# Antibody Fv mutants against acyl carrier protein

The target is acyl carrier protein from Chloroflexota.

Target sequence: MSTLDELKKILARVSRHSEQDIAPETALKDLKIDSLHWVQIIVAVESTFDIEIDIDRMREFVTVGDFLNHIDELVGALDDT

Starting heavy (HC) and light (LC) chains, each numbered sequentially: VH: EVQLVQSGAEVKKPGESLKISCKGSGYNFRVYSIGWVRQMPGKGLEWMGIIYPRDSVIRYSPSFQGQVTISADKSITTAYLQWSSLKASDTAMYYCARLLLSKGRMYWGQGTLVTVSS VL: DIVMTQTPLSSPVTLGQPASISCRSSQSLLSFVGKYELSWLQQRPGQPPRLLIYDASNRASGVPDRFSGSGAGTDFTLKISRVEAEDVGVYYCMQEVQEPETFGGGTKVEIK

Modelled complex:
Amino acid sequence: MSTLDELKKILARVSRHSEQDIAPETALKDLKIDSLHWVQIIVAVESTFDIEIDIDRMREFVTVGDFLNHIDELVGALDDT
Amino acid sequence: EVQLVQSGAEVKKPGESLKISCKGSGYNFRVYSIGWVRQMPGKGLEWMGIIYPRDSVIRYSPSFQGQVTISADKSITTAYLQWSSLKASDTAMYYCARLLLSKGRMYWGQGTLVTVSS
Amino acid sequence: DIVMTQTPLSSPVTLGQPASISCRSSQSLLSFVGKYELSWLQQRPGQPPRLLIYDASNRASGVPDRFSGSGAGTDFTLKISRVEAEDVGVYYCMQEVQEPETFGGGTKVEIK
Repeated sequence: MSTLDELKKILARVSRHSEQDIAPETALKDLKIDSLHWVQIIVAVESTFDIEIDIDRMREFVTVGDFLNHIDELVGALDDT
Repeated sequence: EVQLVQSGAEVKKPGESLKISCKGSGYNFRVYSIGWVRQMPGKGLEWMGIIYPRDSVIRYSPSFQGQVTISADKSITTAYLQWSSLKASDTAMYYCARLLLSKGRMYWGQGTLVTVSS
Repeated sequence: DIVMTQTPLSSPVTLGQPASISCRSSQSLLSFVGKYELSWLQQRPGQPPRLLIYDASNRASGVPDRFSGSGAGTDFTLKISRVEAEDVGVYYCMQEVQEPETFGGGTKVEIK
């Protein structure tokens, strides 16, 4: 299952959107995620991909694709360690 | 373990150039930012700017924009702070830092003392 | 830039007595995850800074429980319940909610 597929599952579960309605170009603000749900999403992503997310890096994200690219970067960094 | 090791102390004259370094190890240098902090003698901490090495995005605090150059060389996991023409007012301790405060971690270099006097 | 204002500038304290340091920011330090991105640092004489408190109230690893942080919005406090000789140094608040990161001006804690 791709990184995108796993991220879409997490986002859909927490935001009450269908996975089919979530694409890399989808604006994160359009998912209407509150602060509690953001915590749940970050925890789920960290657990699913076995990574540590720096929330300060995330504040510049606009789209689901931005989030996806950062996850891929962190997953790739695990191989370097 | 995560380590930030800075280049040694410098004694310079006004008008000279200088490039000091901060070598990171024990983590993926490419992924995490490195910041630079100035501390003038007897004074507080001042954030100078930050570099994100993967995409080479550099953000300066306004008072340091145009006064210094921040850079990095990913191939040797090293960040740099550079002056083209030093002033006596550049005399200070300079720290590099890697912040991961959302996870309760912070890593500092040992500092590089730069002394600029005629 | 977010301006961080610390008070007092100097805090002479009798050994074993409490110390309290205030930090005010020019705007809210609340992040999109609902946490205040306010940290407290300690700088002992001749040393680099070290992290004491993150997210306003969480102690970093290895920090004694006599250190506590509190606050919300724009008003934050670091307390040392019983000052020890080893607590001498300068304390800084720092925000990371908005670039550029900014520090308070520092509070010197010393034994009187």

Every structure and outcome here comes from computer prediction, with nothing measured in a lab.

## 1. HC R30H

Problem: What does HC R30H, in CDR-H1, do to predicted affinity?

Solution: It reduces it, so the starting design remains the template, the best design so far. HC R30 only grazes target D80, and the mutant has no reliable placement on the target. Losing a positive charge near that aspartate may matter.

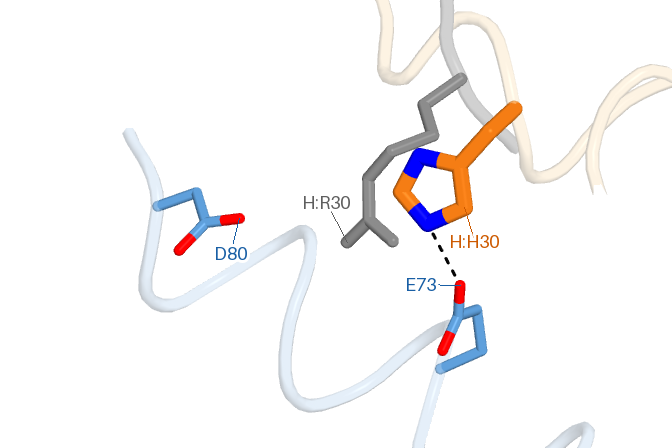
HC R30H with target E73 and D80, showing the old side chain in gray, the new one in orange and target residues in blue. These views use one predicted model apiece and draw its polar contacts as dashes; the text counts only contacts that most of the models share.

## 2. HC S102Y

Problem: Is the CDR-H3 mutant HC S102Y predicted to be a better binder than the template?

Solution: No, a poorer one, and the swap is dropped. HC S102 rests against target I55. The tyrosine's position is uncertain, but its ring may be too bulky for the serine's space.

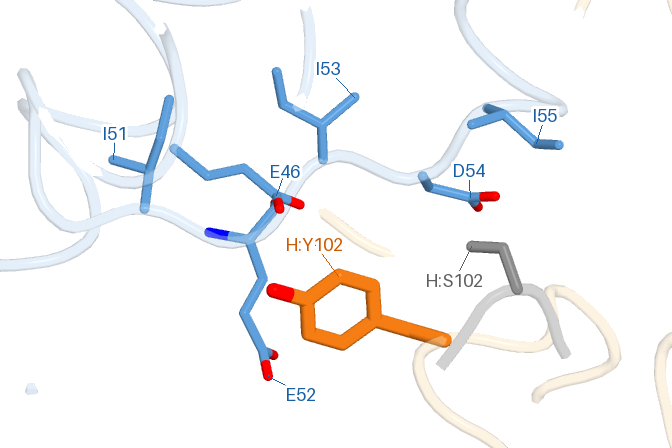
HC S102Y, overlaid on the template's pose, with target E46, E52, D54 and I55.

## 3. HC K103R

Problem: Following HC K103R, in CDR-H3, how does modelled binding compare with the template's?

Solution: It is worse, so lysine stays. HC K103 forms a salt bridge with target E46 and lies against E52, whereas the arginine cannot be placed with confidence. Both are positive, suggesting that shape matters here beyond charge.

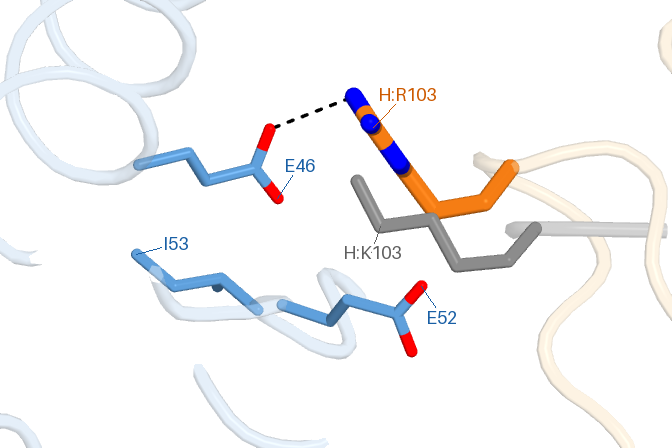
HC K103R with target E46, E52 and I53.

## 4. LC V33T

Problem: Does LC V33T, in CDR-L1, hurt or help predicted binding?

Solution: It hurts, and the template is unchanged. LC V33 makes a hydrophobic contact with target I55. The mutant's contacts are unresolved, but threonine replaces a methyl with a hydroxyl, which probably suits that nonpolar neighbour less well.

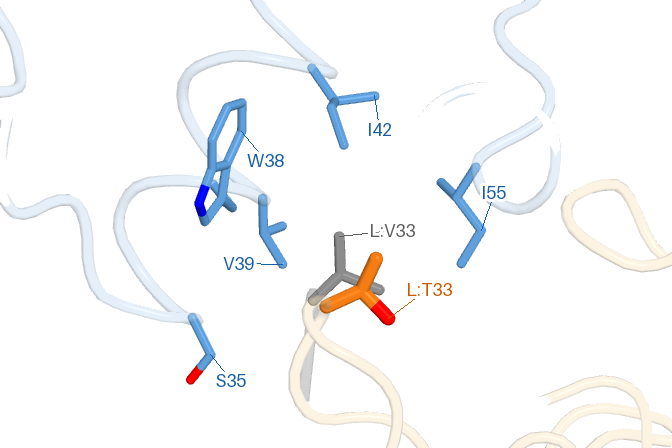
LC V33T, overlaid on the template's pose, with target W38, V39, I42 and I55.

## 5. HC R105F

Problem: Is the CDR-H3 mutant HC R105F expected to bind worse than the template?

Solution: Yes, and it is set aside. HC R105 forms a salt bridge with target E52. No dependable pose emerges for the mutant, plausibly because an uncharged ring cannot replace that pairing.

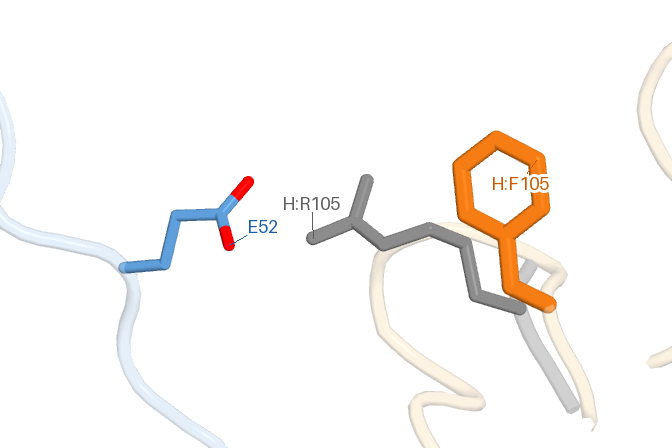
HC R105F, overlaid on the template's pose, with target E52.

## 6. HC Y52K

Problem: What does HC Y52K, in CDR-H2, do to computed affinity?

Solution: It lowers it, so tyrosine stays. HC Y52 lies against target R57, and aromatic rings generally pair well with arginine. Lysine could repel R57 instead, although the mutant's structure is too uncertain to show this.

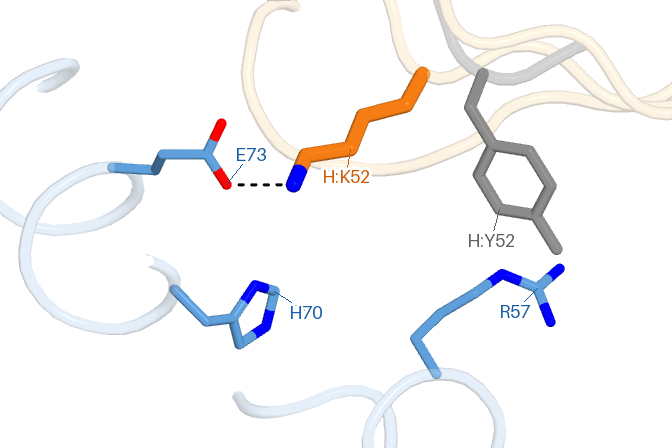
HC Y52K with target R57, H70 and E73.

## 7. HC R105G

Problem: Does HC R105G make a better predicted binder than the template?

Solution: No, a poorer one, and arginine is retained. Glycine removes the salt bridge to target E52, and the binding pose is again uncertain. Since both a large and a tiny replacement lose ground, the missing charge is the likeliest shared cause.

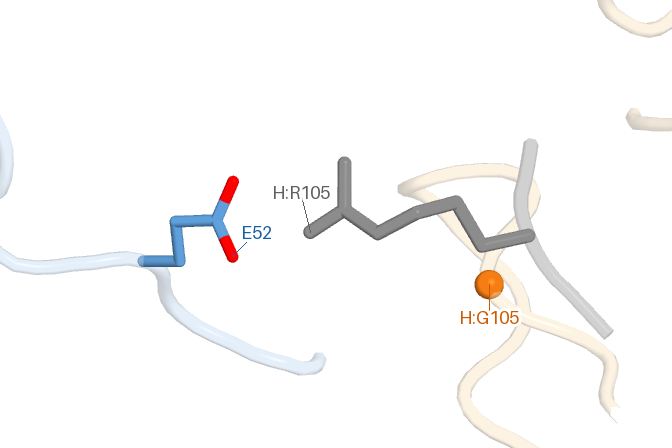
HC R105G, overlaid on the template's pose, with target E52.

## 8. LC S31A

Problem: After LC S31A, in CDR-L1, how does the binder compare with the template?

Solution: It is predicted to bind worse, so serine stays. LC S31 makes only glancing contact with target I55, and the mutant has no trustworthy pose. The contacts do not explain this result.

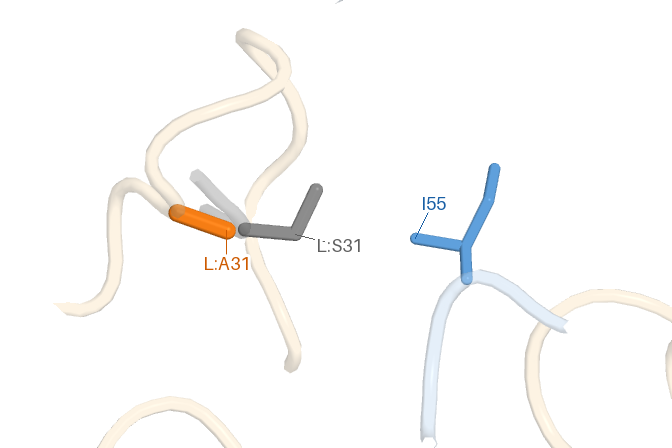
LC S31A with target I55.

## 9. LC E96H

Problem: Does LC E96H, in CDR-L3, hurt or help modelled binding?

Solution: It helps, and this mutant becomes the template. LC E96 presses against target D56, putting negative charges close together. Histidine still touches D56 but now hydrogen bonds to it, while the backbone hydrogen bond to target R59 survives. LC E101 also gains a salt bridge with R59. Replacing repulsion with a hydrogen bond probably drives the gain.

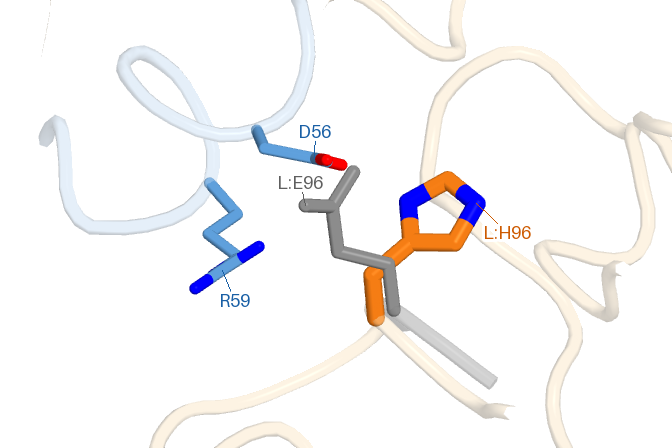
LC E96H with target D56 and R59.

## 10. HC K103R with LC H96 in place

Problem: Is HC K103R predicted to bind worse than the template that now carries LC H96?

Solution: Yes, far worse, so lysine stays again. The template's HC K103 pairs with target E46, while the mutant has no reliable pose. A loss in both backgrounds suggests that this site fits lysine's compact tip better than arginine's broad one.

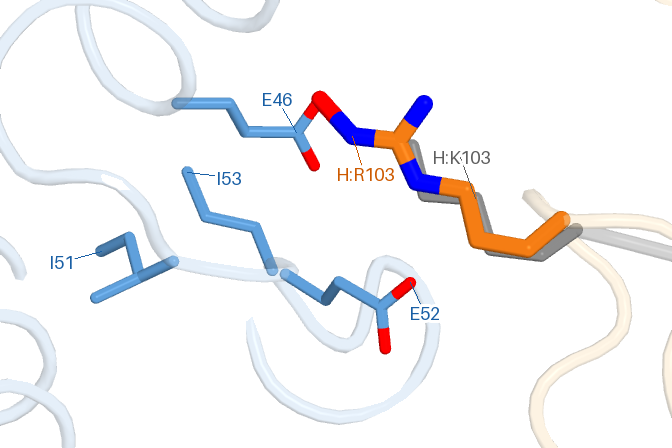
HC K103R with target E46, I51, E52 and I53.

## 11. LC F32L

Problem: What does LC F32L, in CDR-L1, do to expected affinity?

Solution: It reduces it sharply, and the swap is dropped. LC F32 sits against a hydrophobic patch of target W38, I55 and M58. Leucine's placement is uncertain. Though also nonpolar, it may lack the broad, flat surface needed to cover the patch.

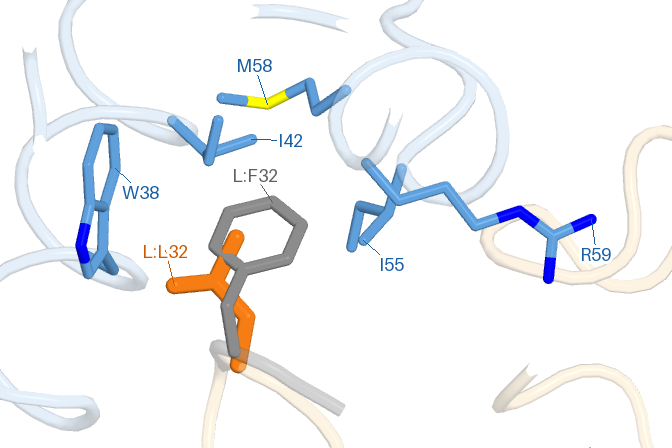
LC F32L with target W38, I42, I55 and M58.

## 12. HC L100K

Problem: Is the CDR-H3 mutant HC L100K a better predicted binder than the template?

Solution: No, a far poorer one, so leucine stays. HC L100 lies against target D54. Lysine might seem a natural partner for aspartate, yet the mutant cannot be confidently positioned. Perhaps leucine's fit matters more, or a charge is costly to bury here.

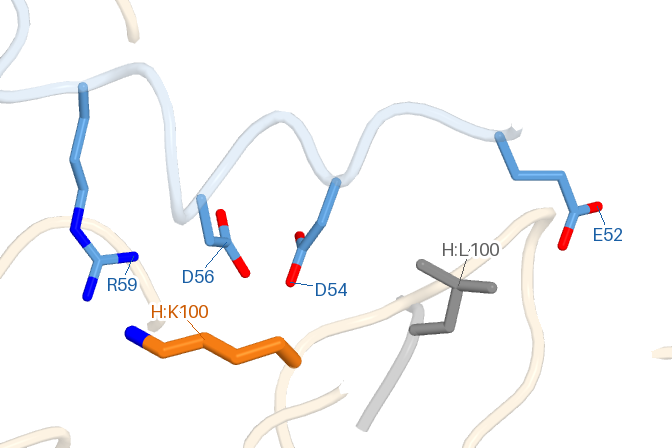
HC L100K, overlaid on the template's pose, with target E52, D54, D56 and R59.

## 13. HC R54V

Problem: Following HC R54V, in CDR-H2, how does computed binding compare with the template's?

Solution: It is far better, and the swap joins LC E96H in the template. HC R54 touches target E73 and hydrogen bonds to its backbone. Valine gives up that bond but nestles against both E73 and L74. Elsewhere, HC Y32 gains a hydrogen bond to target E52, and HC N28 shifts from target A77 to T81. A short nonpolar side chain may let the heavy chain settle better against this helix.

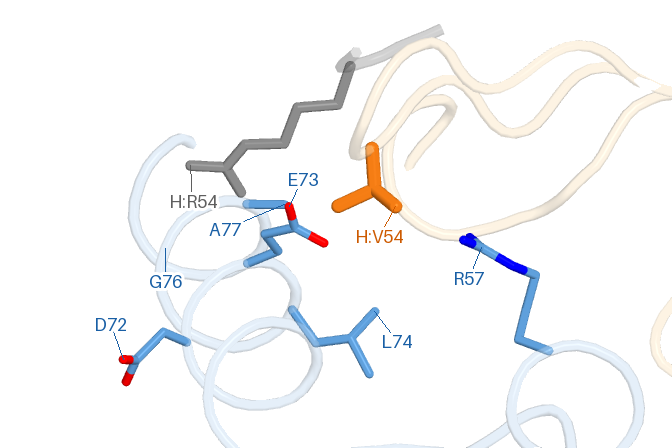
HC R54V with target R57, E73, L74 and A77.

## 14. LC E37A

Problem: Does LC E37A, in CDR-L1, hurt or help predicted binding?

Solution: It helps, and the swap is carried forward. LC E37 holds a negative charge near target D56, whereas alanine makes no lasting target contact. HC D55 also comes to touch target E73, and HC N28 leaves target T81. The gain probably reflects relief of repulsion, as with LC E96H.

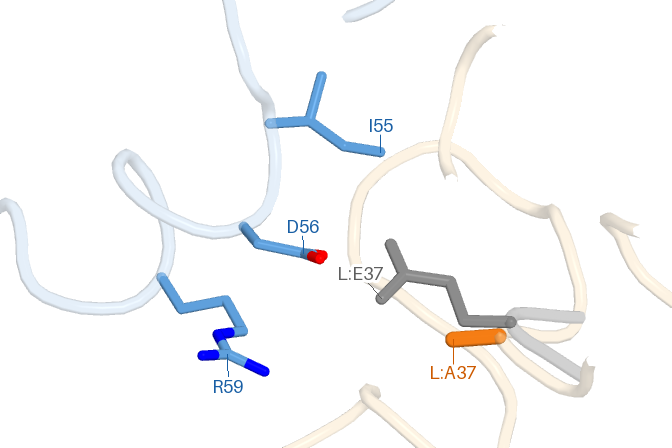
LC E37A with target I55, D56 and R59.

## 15. LC F32S

Problem: Is the LC F32S mutant expected to bind worse than the template?

Solution: Yes, far worse, and the template stands. LC F32 covers target W38, I55 and M58, while serine merely brushes target S35 and W38. Together with the leucine mutant, this suggests that the patch needs a large aromatic side chain.

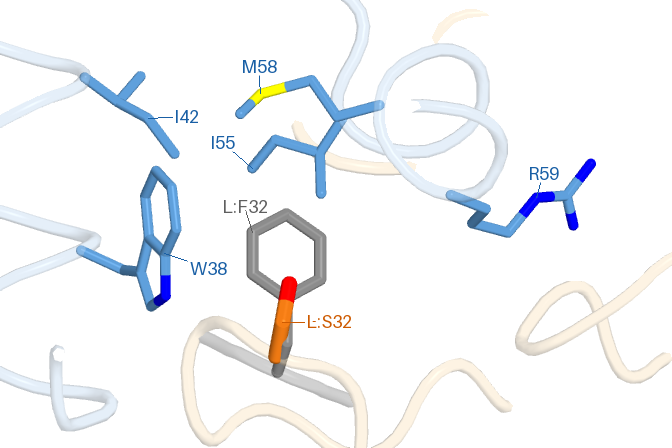
LC F32S with target W38, I42, I55 and M58.

## What this target wants from a binder

The best design combines LC E96H, HC R54V and LC E37A. Its interface is confidently modelled, and it is predicted to bind far better than the start.

Final sequences: VH: EVQLVQSGAEVKKPGESLKISCKGSGYNFRVYSIGWVRQMPGKGLEWMGIIYPVDSVIRYSPSFQGQVTISADKSITTAYLQWSSLKASDTAMYYCARLLLSKGRMYWGQGTLVTVSS VL: DIVMTQTPLSSPVTLGQPASISCRSSQSLLSFVGKYALSWLQQRPGQPPRLLIYDASNRASGVPDRFSGSGAGTDFTLKISRVEAEDVGVYYCMQHVQEPETFGGGTKVEIK

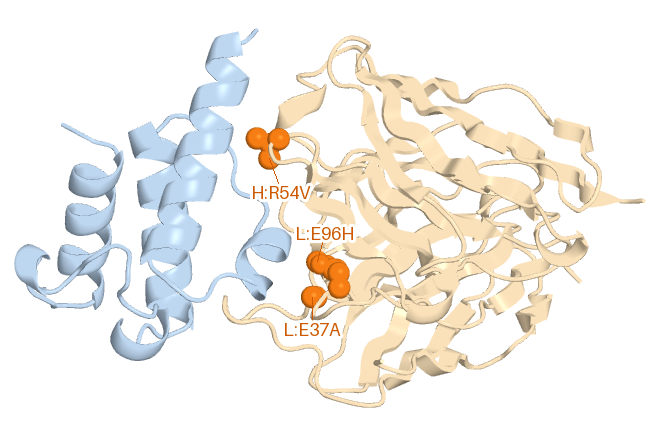
The final complex, with the target pale blue, the binder pale orange and the side chains that differ from the start as orange spheres.

The predictions favor nonpolar cover for the target's W38, I55 and M58 patch, with aromatic LC F32 across it and LC V33 against I55. They also favor compact, hydrophobic HC V54 against target E73 and L74, and aromatic HC Y52 beside target R57.

Positive charge is favored at particular sites: HC K103, as lysine rather than arginine, for target E46, HC R105 for target E52, and HC R30, which forms a salt bridge with target D80 in the final design. A nearby acid does not always call for lysine, since HC L100 fares far better as leucine beside target D54. Serine is preferred over tyrosine at HC S102 and, for unclear reasons, over alanine at LC S31.

Near target D56, the predictions favor hydrogen-bonding LC H96 and small, neutral LC A37, with glutamate best avoided at both. Acids are not excluded altogether: LC E101 remains close to D56 and, like LC E99, pairs with target R59, though no mutant tests either position.